Mutating a helical minibinder against a Bacilli Knr4/Smi1-like protein

The most distinctive residue of this site is a tryptophan on one of the target's helices, where it forms a greasy patch with a tyrosine and an isoleucine. Acidic side chains and several loops lie around it. The target is a Knr4/Smi1-like domain-containing protein from Bacilli, and the binder is a 72-residue minibinder that meets it with two helices.

Target sequence: MWKENLNRVKKIEESYGDKINRGATNDEIAKFTKKIKKDLNIEFPKGYIEILKEINGLDFNGFVLYGVDEELMENRENIEQRVYGAIEYNEIWYDVEENKAYIFLGESNVSWYVYEKKTKLYWELDNPSGSEMYSFKKFSELFDKMLNDSLL

Starting binder: MDENYSIEELIEEYLKFREIDRELYREEREVRREGGSSESGRRIRRRFREERPEVRKRQLYLIVMMWKKLNQ

Backbone model:
């Protein structure tokens, strides 16, 4: 279960005097959802949003969960880790029209973590070929695999 | 965005930033082992973590440029 793996990541960070980020607030999520709809005409899948309410972004061993862009956060000077902004990164991704088939939710040195709009499946894509490697019905399952890989 | 780069130049630049990315993580781990909870160690790690998103953004930008070049 992804919460067990996240707790392992948290304990490792704490052992070095670091902390993982807090969850995004409902107000932050509302601004985030409104802005990506305005800027990119997309809606984040609910499974991704629910995880952001527990942790707003992560960078552990190069495995990255995108989060609520820092410009939309309250008290951002108190952020434990820099947030890779999901809106900012999807704006870059969308410079190639074909990438609009996906919503990009995270990355690592070997993978991109995405939601496919047409099928409503989550994928781990190969970085940098874009080949579809593993599919998941729930974001929690994709996120759990990402966390498990980050712990190896 | 420089549309005049060759695909070979884009690949070379991408690999350069990929190596910079690996070096930042390697250096962060080394600082953790040597003085992870000290104030100076935390300051150094914070600097690395502030730099890393830009390095990742550069890699993404180069991937996008390579894809656009291949579609020409």
């Amino acid at each position: 279960m992804w919460k067990e793996n996240l707790n392992r990541v948290k304990k490792i960070e704490e052992s070095y005097g670091d902390k993982i980020n807090r969850g995004a607030t409902n107000d932050e999520i509302a601004k985030f959802t409104k802005k990506i709809k305005k800027d990119l005409n997309i809606e984040f899948p609910k499974g991704y949003i629910e995880i952001l309410k527990e942790i707003n972004g992560l960078d552990f061993n190069g495995f990255v969960l995108y989060g609520v862009d820092e410009e939309l956060m309250e008290n951002r000077e108190n952020i434990e880790q820099r947030v890779y902004g999901a809106i900012e990164y999807n704006e870059i991704w969308y410079d190639v029209e074909e990438n609009k088939a996906y919503i990009f939710l995270g990355e690592s040195n070997v993978s991109w973590y995405v939601y496919e709009k047409k099928t409503k499946l989550y994928w781990e894509l190969d970085n940098p070929s874009g080949s579809e490697m593993y599919s998941f019905k729930k974001f929690s399952e994709l996120f759990d695999k990402m966390l498990n890989d980050s712990l190896l | 965005m420089d549309e005049n780069y060759s695909i070979e130049e884009l690949i070379e630049e991408y690999l350069k930033f990929r190596e910079i990315d690996r070096e930042l993580y390697r250096e962060e781990r080394e600082v953790r082992r040597e003085g992870g909870s000290s104030e100076s160690g935390r300051r150094i790690r914070r600097r690395f973590r502030e730099e890393r998103p830009e390095v990742r953004k550069r890699q993404l930008y180069l991937i996008v440029m390579m894809w656009k070049k291949l579609n020409q």

All structures and binding outcomes here were estimated computationally, and none has been measured. Each variant was made from the best design so far and compared with it. Mutations are always in the binder.

With W67Q, the predicted complex seemed more tightly bound. On the binder's second helix, tryptophan had rested against target V96. Glutamine kept that contact and added a hydrogen bond to target N99, so an amide may suit this polar edge of the greasy patch. Binder I63 also reached the target's tryptophan, W93, and binder R42 met target G17. W67Q was carried forward.

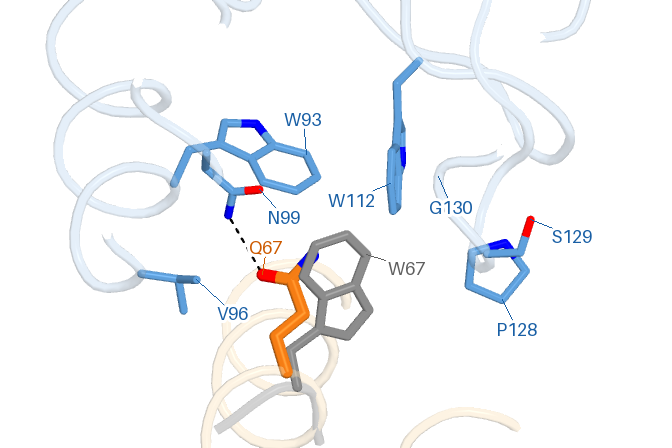
W67Q near target V96 and N99, with the old side chain gray, the new one orange and target residues blue. Here and below, any dashes link polar atoms that lie close in one sampled model; the text follows the consensus of the predictions, so the two can differ.

For the P53G and K57E variant, predicted binding deteriorated. On the second helix, proline had leaned on target Y84 and made a backbone hydrogen bond to Y89, whereas glycine hardly reached either. Glutamate at 57 replaced a salt bridge to target E88 with a like-charge pairing. Lost packing, a floppier helix or repulsion could each be responsible, and the pair was dropped.

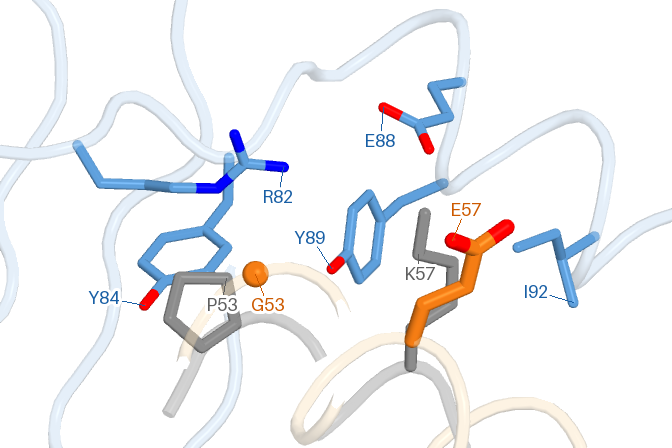
P53G and K57E beside target Y84, E88 and Y89.

From what the model said, Y14R with R56V likely diminished binding. On the first helix, arginine at 14 kept tyrosine's contacts with target N127 and P128. On the second, valine at 56 still touched target Y84 but gave up the salt bridge to E107 and the hydrogen bonds to N109 and the G62 backbone. That was the more visible loss, though this pair alone could not assign blame.

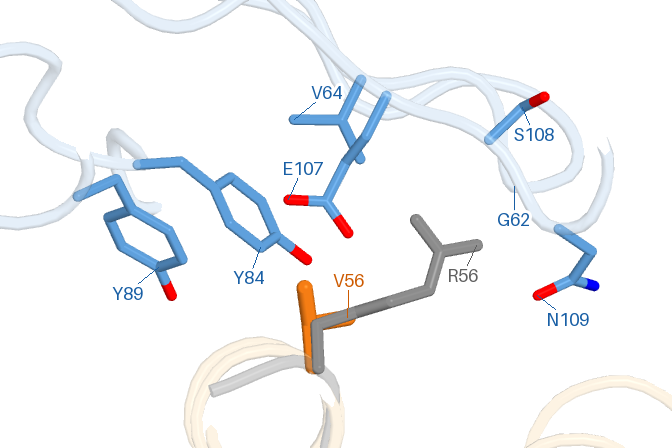
R56V among target G62, Y84, E107 and N109.

Once E50S was in the sequence, expected affinity was about the same. The second-helix glutamate had lain against target R82, and the shorter serine only grazed it. That loop contact apparently contributed little, and E50 stayed.

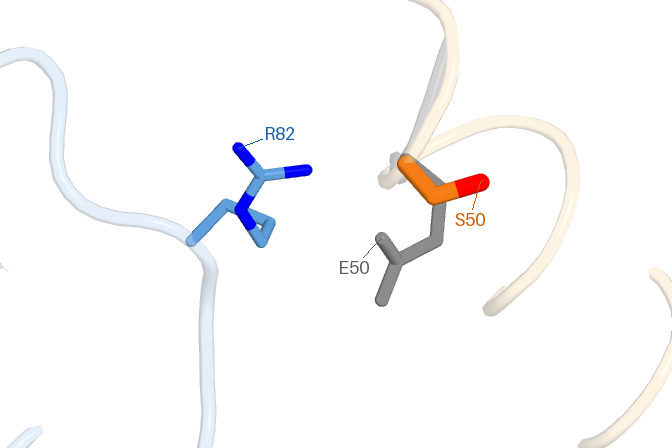
E50S next to target R82.

The K57R variant was predicted to bind about as tightly as the best design so far. Like lysine, arginine formed a salt bridge with target E88 and lay against I92. Both offer a positive tip on a long stem, which probably made them interchangeable. K57 stayed.

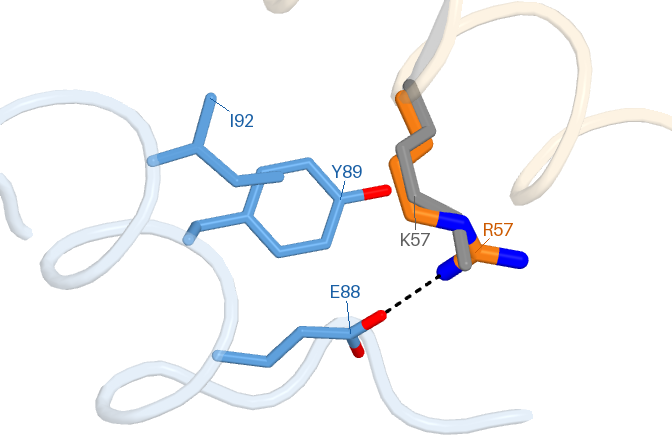
K57R with target E88, Y89 and I92.

Computationally, the binder carrying R18K bound comparably to the best design so far. Lysine preserved this first-helix position's hydrogen bond to the backbone of target N109, suggesting that either donor would serve. R18 was retained.

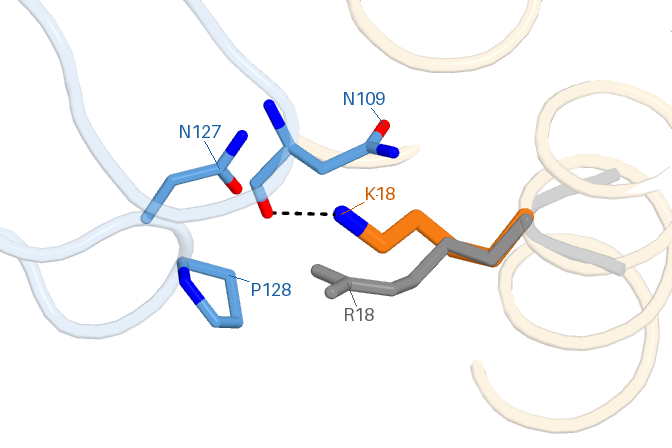
R18K near target N109, N127 and P128.

With R56V and L60A, the modelled complex seemed about as tightly bound. Valine again lost arginine's polar contacts, this time sitting against target Y84 and Y89. One turn along, alanine still touched target Y89 and W93 but no longer reached I92. New contacts from binder P53, K57 and I63 may have compensated. Neither mutation was kept.

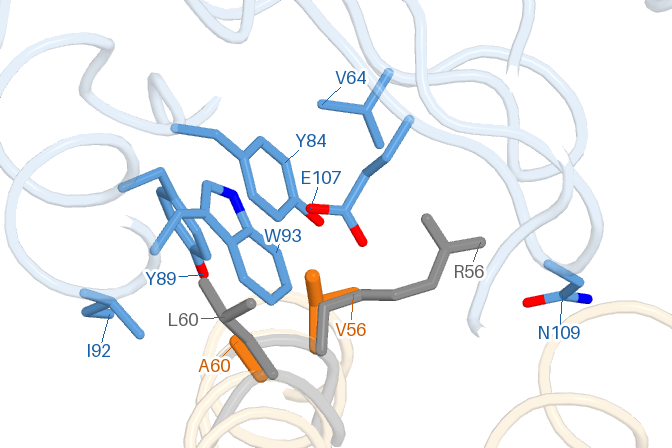
R56V and L60A facing target Y84, Y89, I92 and W93.

For R56V alone, predicted binding was essentially unchanged. Valine retained only the contact with target Y84, but binder E50 gained a salt bridge to target R82, R52 settled against G62, and K57 against Y89. Neighbors may have made up the difference. R56 stayed, although its elaborate network looked dispensable, which turned suspicion for the earlier drop toward Y14R.

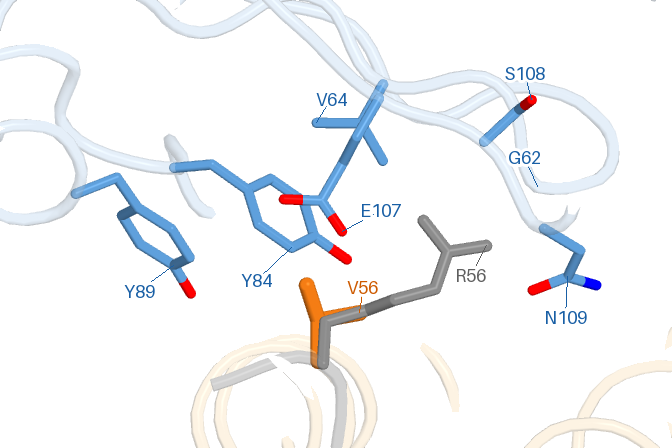
R56V with target G62, Y84, E107 and N109.

According to the model, R49Y likely had little effect on binding. The second-helix arginine had formed salt bridges with target E13 and D18, while tyrosine offered a hydrogen bond to E13. Other binder arginines faced this acidic patch, perhaps making the charge redundant. R49 stayed.

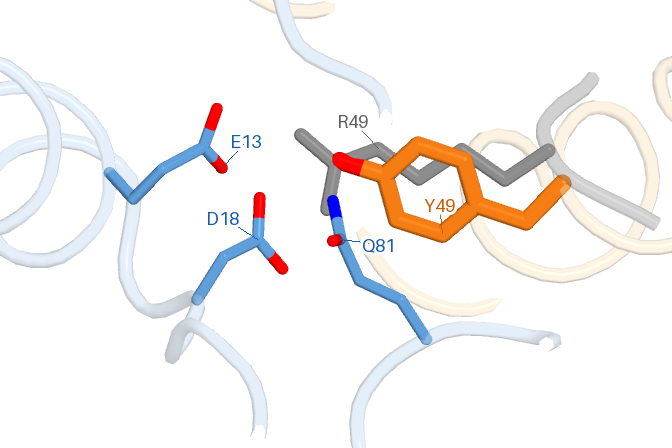
R49Y near target E13 and D18.

Once Y14R was in the sequence by itself, expected affinity was lower. Arginine kept the hydrogen bond to target N127 but lost the ring's contact with P128. Farther off, binder R42, R45 and R49 lost contacts with target G17, Y16 and E13. Arginine had also fared worse when paired with R56V, where it still touched P128, so the local contacts did not fully explain the result. Y14 stayed.

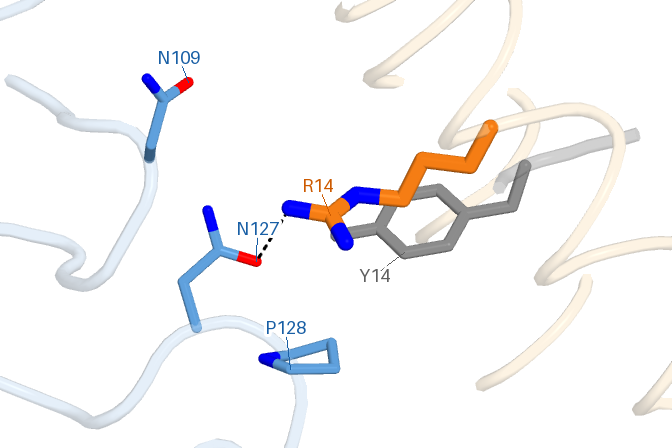
Y14R beside target N127 and P128.

The variant with R45S and Y61E was predicted to bind less tightly than the best design so far. Both positions sit on the second helix. Serine made no lasting contact where arginine had bonded to the backbone of target Y16 and paired with D18. Glutamate scarcely reached target I92, which tyrosine had covered. Binder R29 also replaced R32 against target E13 and Y16. Either mutation could have hurt, and both added net negative charge against an acidic surface. They were discarded.

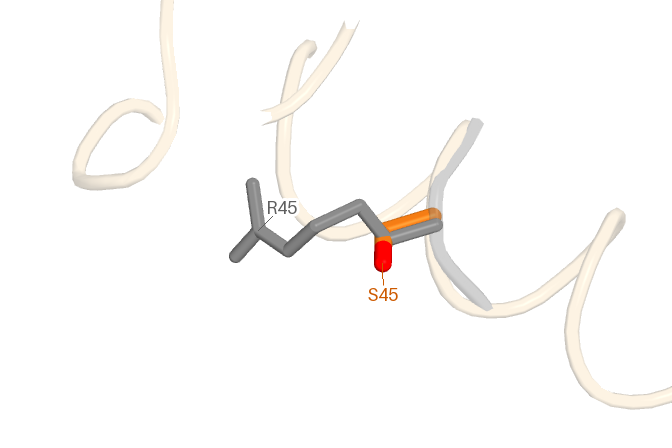
R45S, with the old binder laid onto the new pose and no target residue close enough to be drawn.

Computationally, the binder carrying Y25L and P53R bound more favorably than the best design so far. On the first helix, leucine simply took over tyrosine's contact with target N61. Arginine at 53 kept the contact with target Y84, stretched along R82 despite their like charges, and hydrogen bonded to the V83 backbone, although proline's backbone bond to Y89 was lost. Better reach into this loop and removal of a proline from a helix are plausible reasons, but neither mutation was tested alone. Both were carried forward.

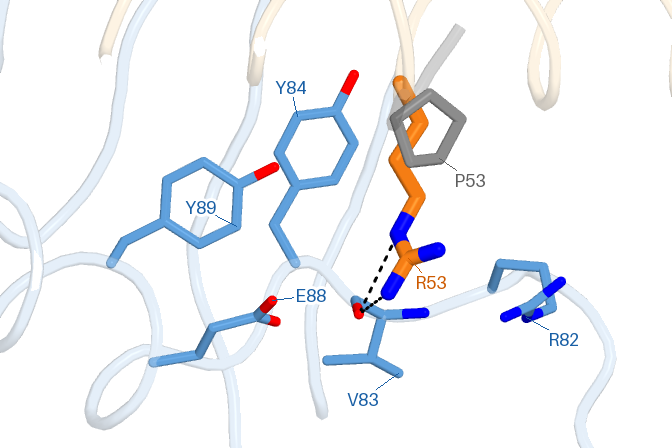
P53R alongside target R82, V83 and Y84.

With E12A and K57L, the predicted complex seemed just as tightly bound. Position 12, on the first helix, had no stable target contact before or after. Leucine at 57 stayed against target Y89 but lost I92 and the salt bridge to E88, apparently at little cost. The pair was not kept.

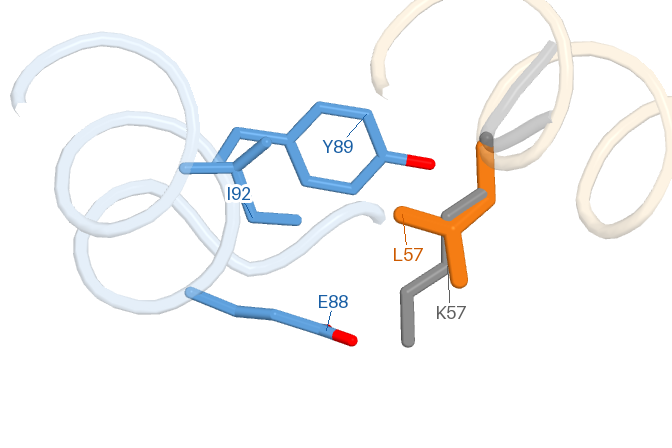
K57L near target E88, Y89 and I92.

For the R32L and R53M variant, modelled binding held roughly steady. Leucine, on the first helix, remained against target Y16 without arginine's hydrogen bond to N61. Methionine lay along target R82, V83 and Y84, giving up the backbone hydrogen bond but also relieving the like-charge pairing. This hinted that length mattered more than charge at 53, although a new salt bridge from binder R46 to target D18 may have helped. Both arginines stayed.

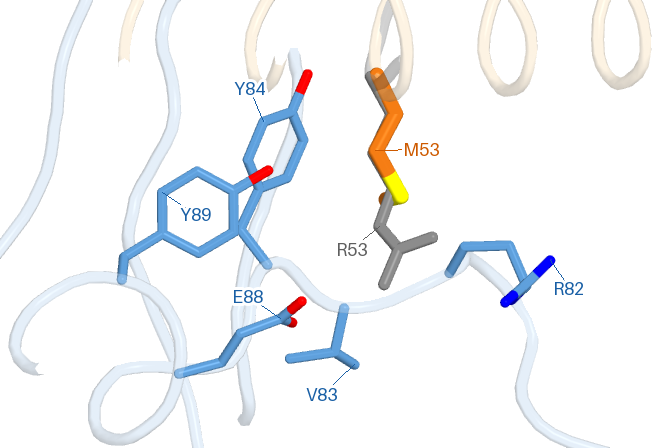
R53M against target R82, V83 and Y84.

Going by the model, K57L alone likely made no real difference to binding. Leucine again touched only target Y89, supporting the idea that the salt bridge to E88 was optional. If K57E contributed to the earlier drop, repulsion was thus a likelier cause than the missing bridge. K57 stayed.

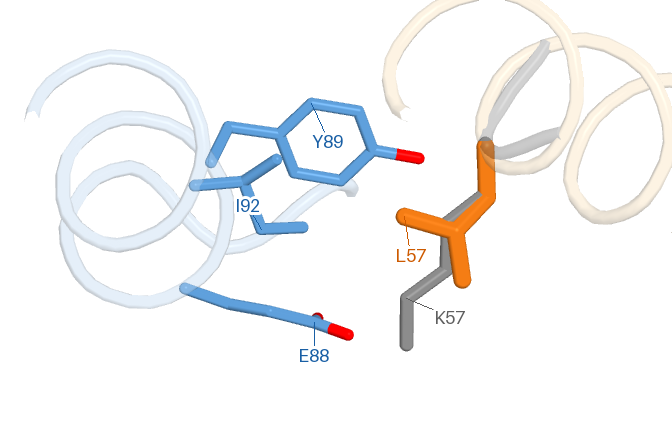
K57L with target E88, Y89 and I92.

Once Y14V and Q67I were in the sequence, expected affinity was about unchanged. Valine lost tyrosine's contacts with target N127 and P128, but binder R18 picked up both. Isoleucine stayed against target V96 without bonding to N99. That bond may therefore not be the whole story behind W67Q, and shedding tryptophan's bulk could also have mattered. Neither mutation was adopted.

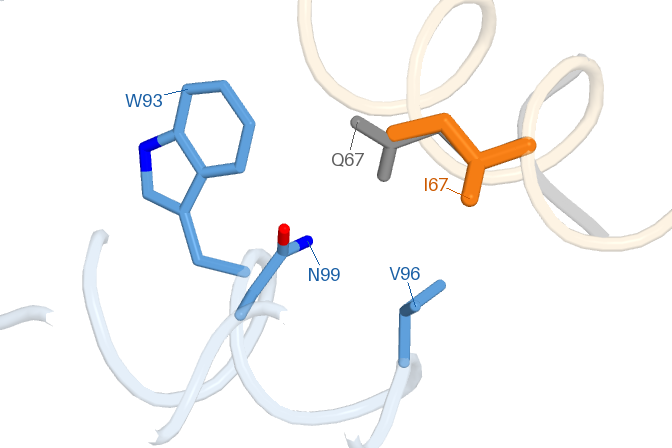
Q67I near target W93, V96 and N99.

The best design overall carried W67Q, Y25L and P53R. It was predicted to bind far better than the starting binder, with a confidently modelled interface.

Final binder: MDENYSIEELIEEYLKFREIDRELLREEREVRREGGSSESGRRIRRRFREERREVRKRQLYLIVMMQKKLNQ

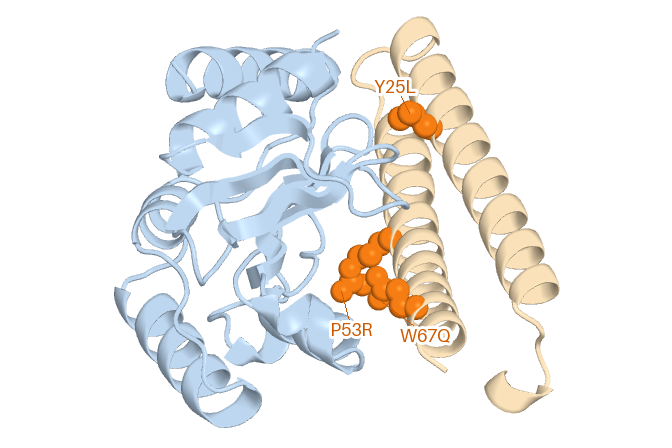
The whole final complex, with the target pale blue, the binder pale orange and side chains that differ from the start as orange spheres.

For this target, the predictions favored a second helix that laid hydrophobic side chains at 60, 61, 63 and 64 across target Y89, I92, W93 and W112, although 63 and 64 were never varied and alanine was tolerated at 60 alongside R56V. At 67 they favored glutamine over tryptophan beside target V96 and N99, with isoleucine also acceptable in a pair. At 53, the best-scoring combinations had a long side chain, arginine or methionine, along target R82 to Y84, with leucine at 25 against target N61.

Binder arginines at 45, 49, 52 and 56 met target D18, E13, D59 and E107, but individual salt bridges at 49, 56 and 57 proved replaceable in the models. The target's N109, N127 and P128 were served by Y14 and a hydrogen bond donor at 18. The clearest thing to avoid was arginine at 14. The predictions also disfavored glycine at 53 combined with glutamate at 57, and serine at 45 combined with glutamate at 61, both pairs that traded away contacts and brought negative charge toward an already acidic site.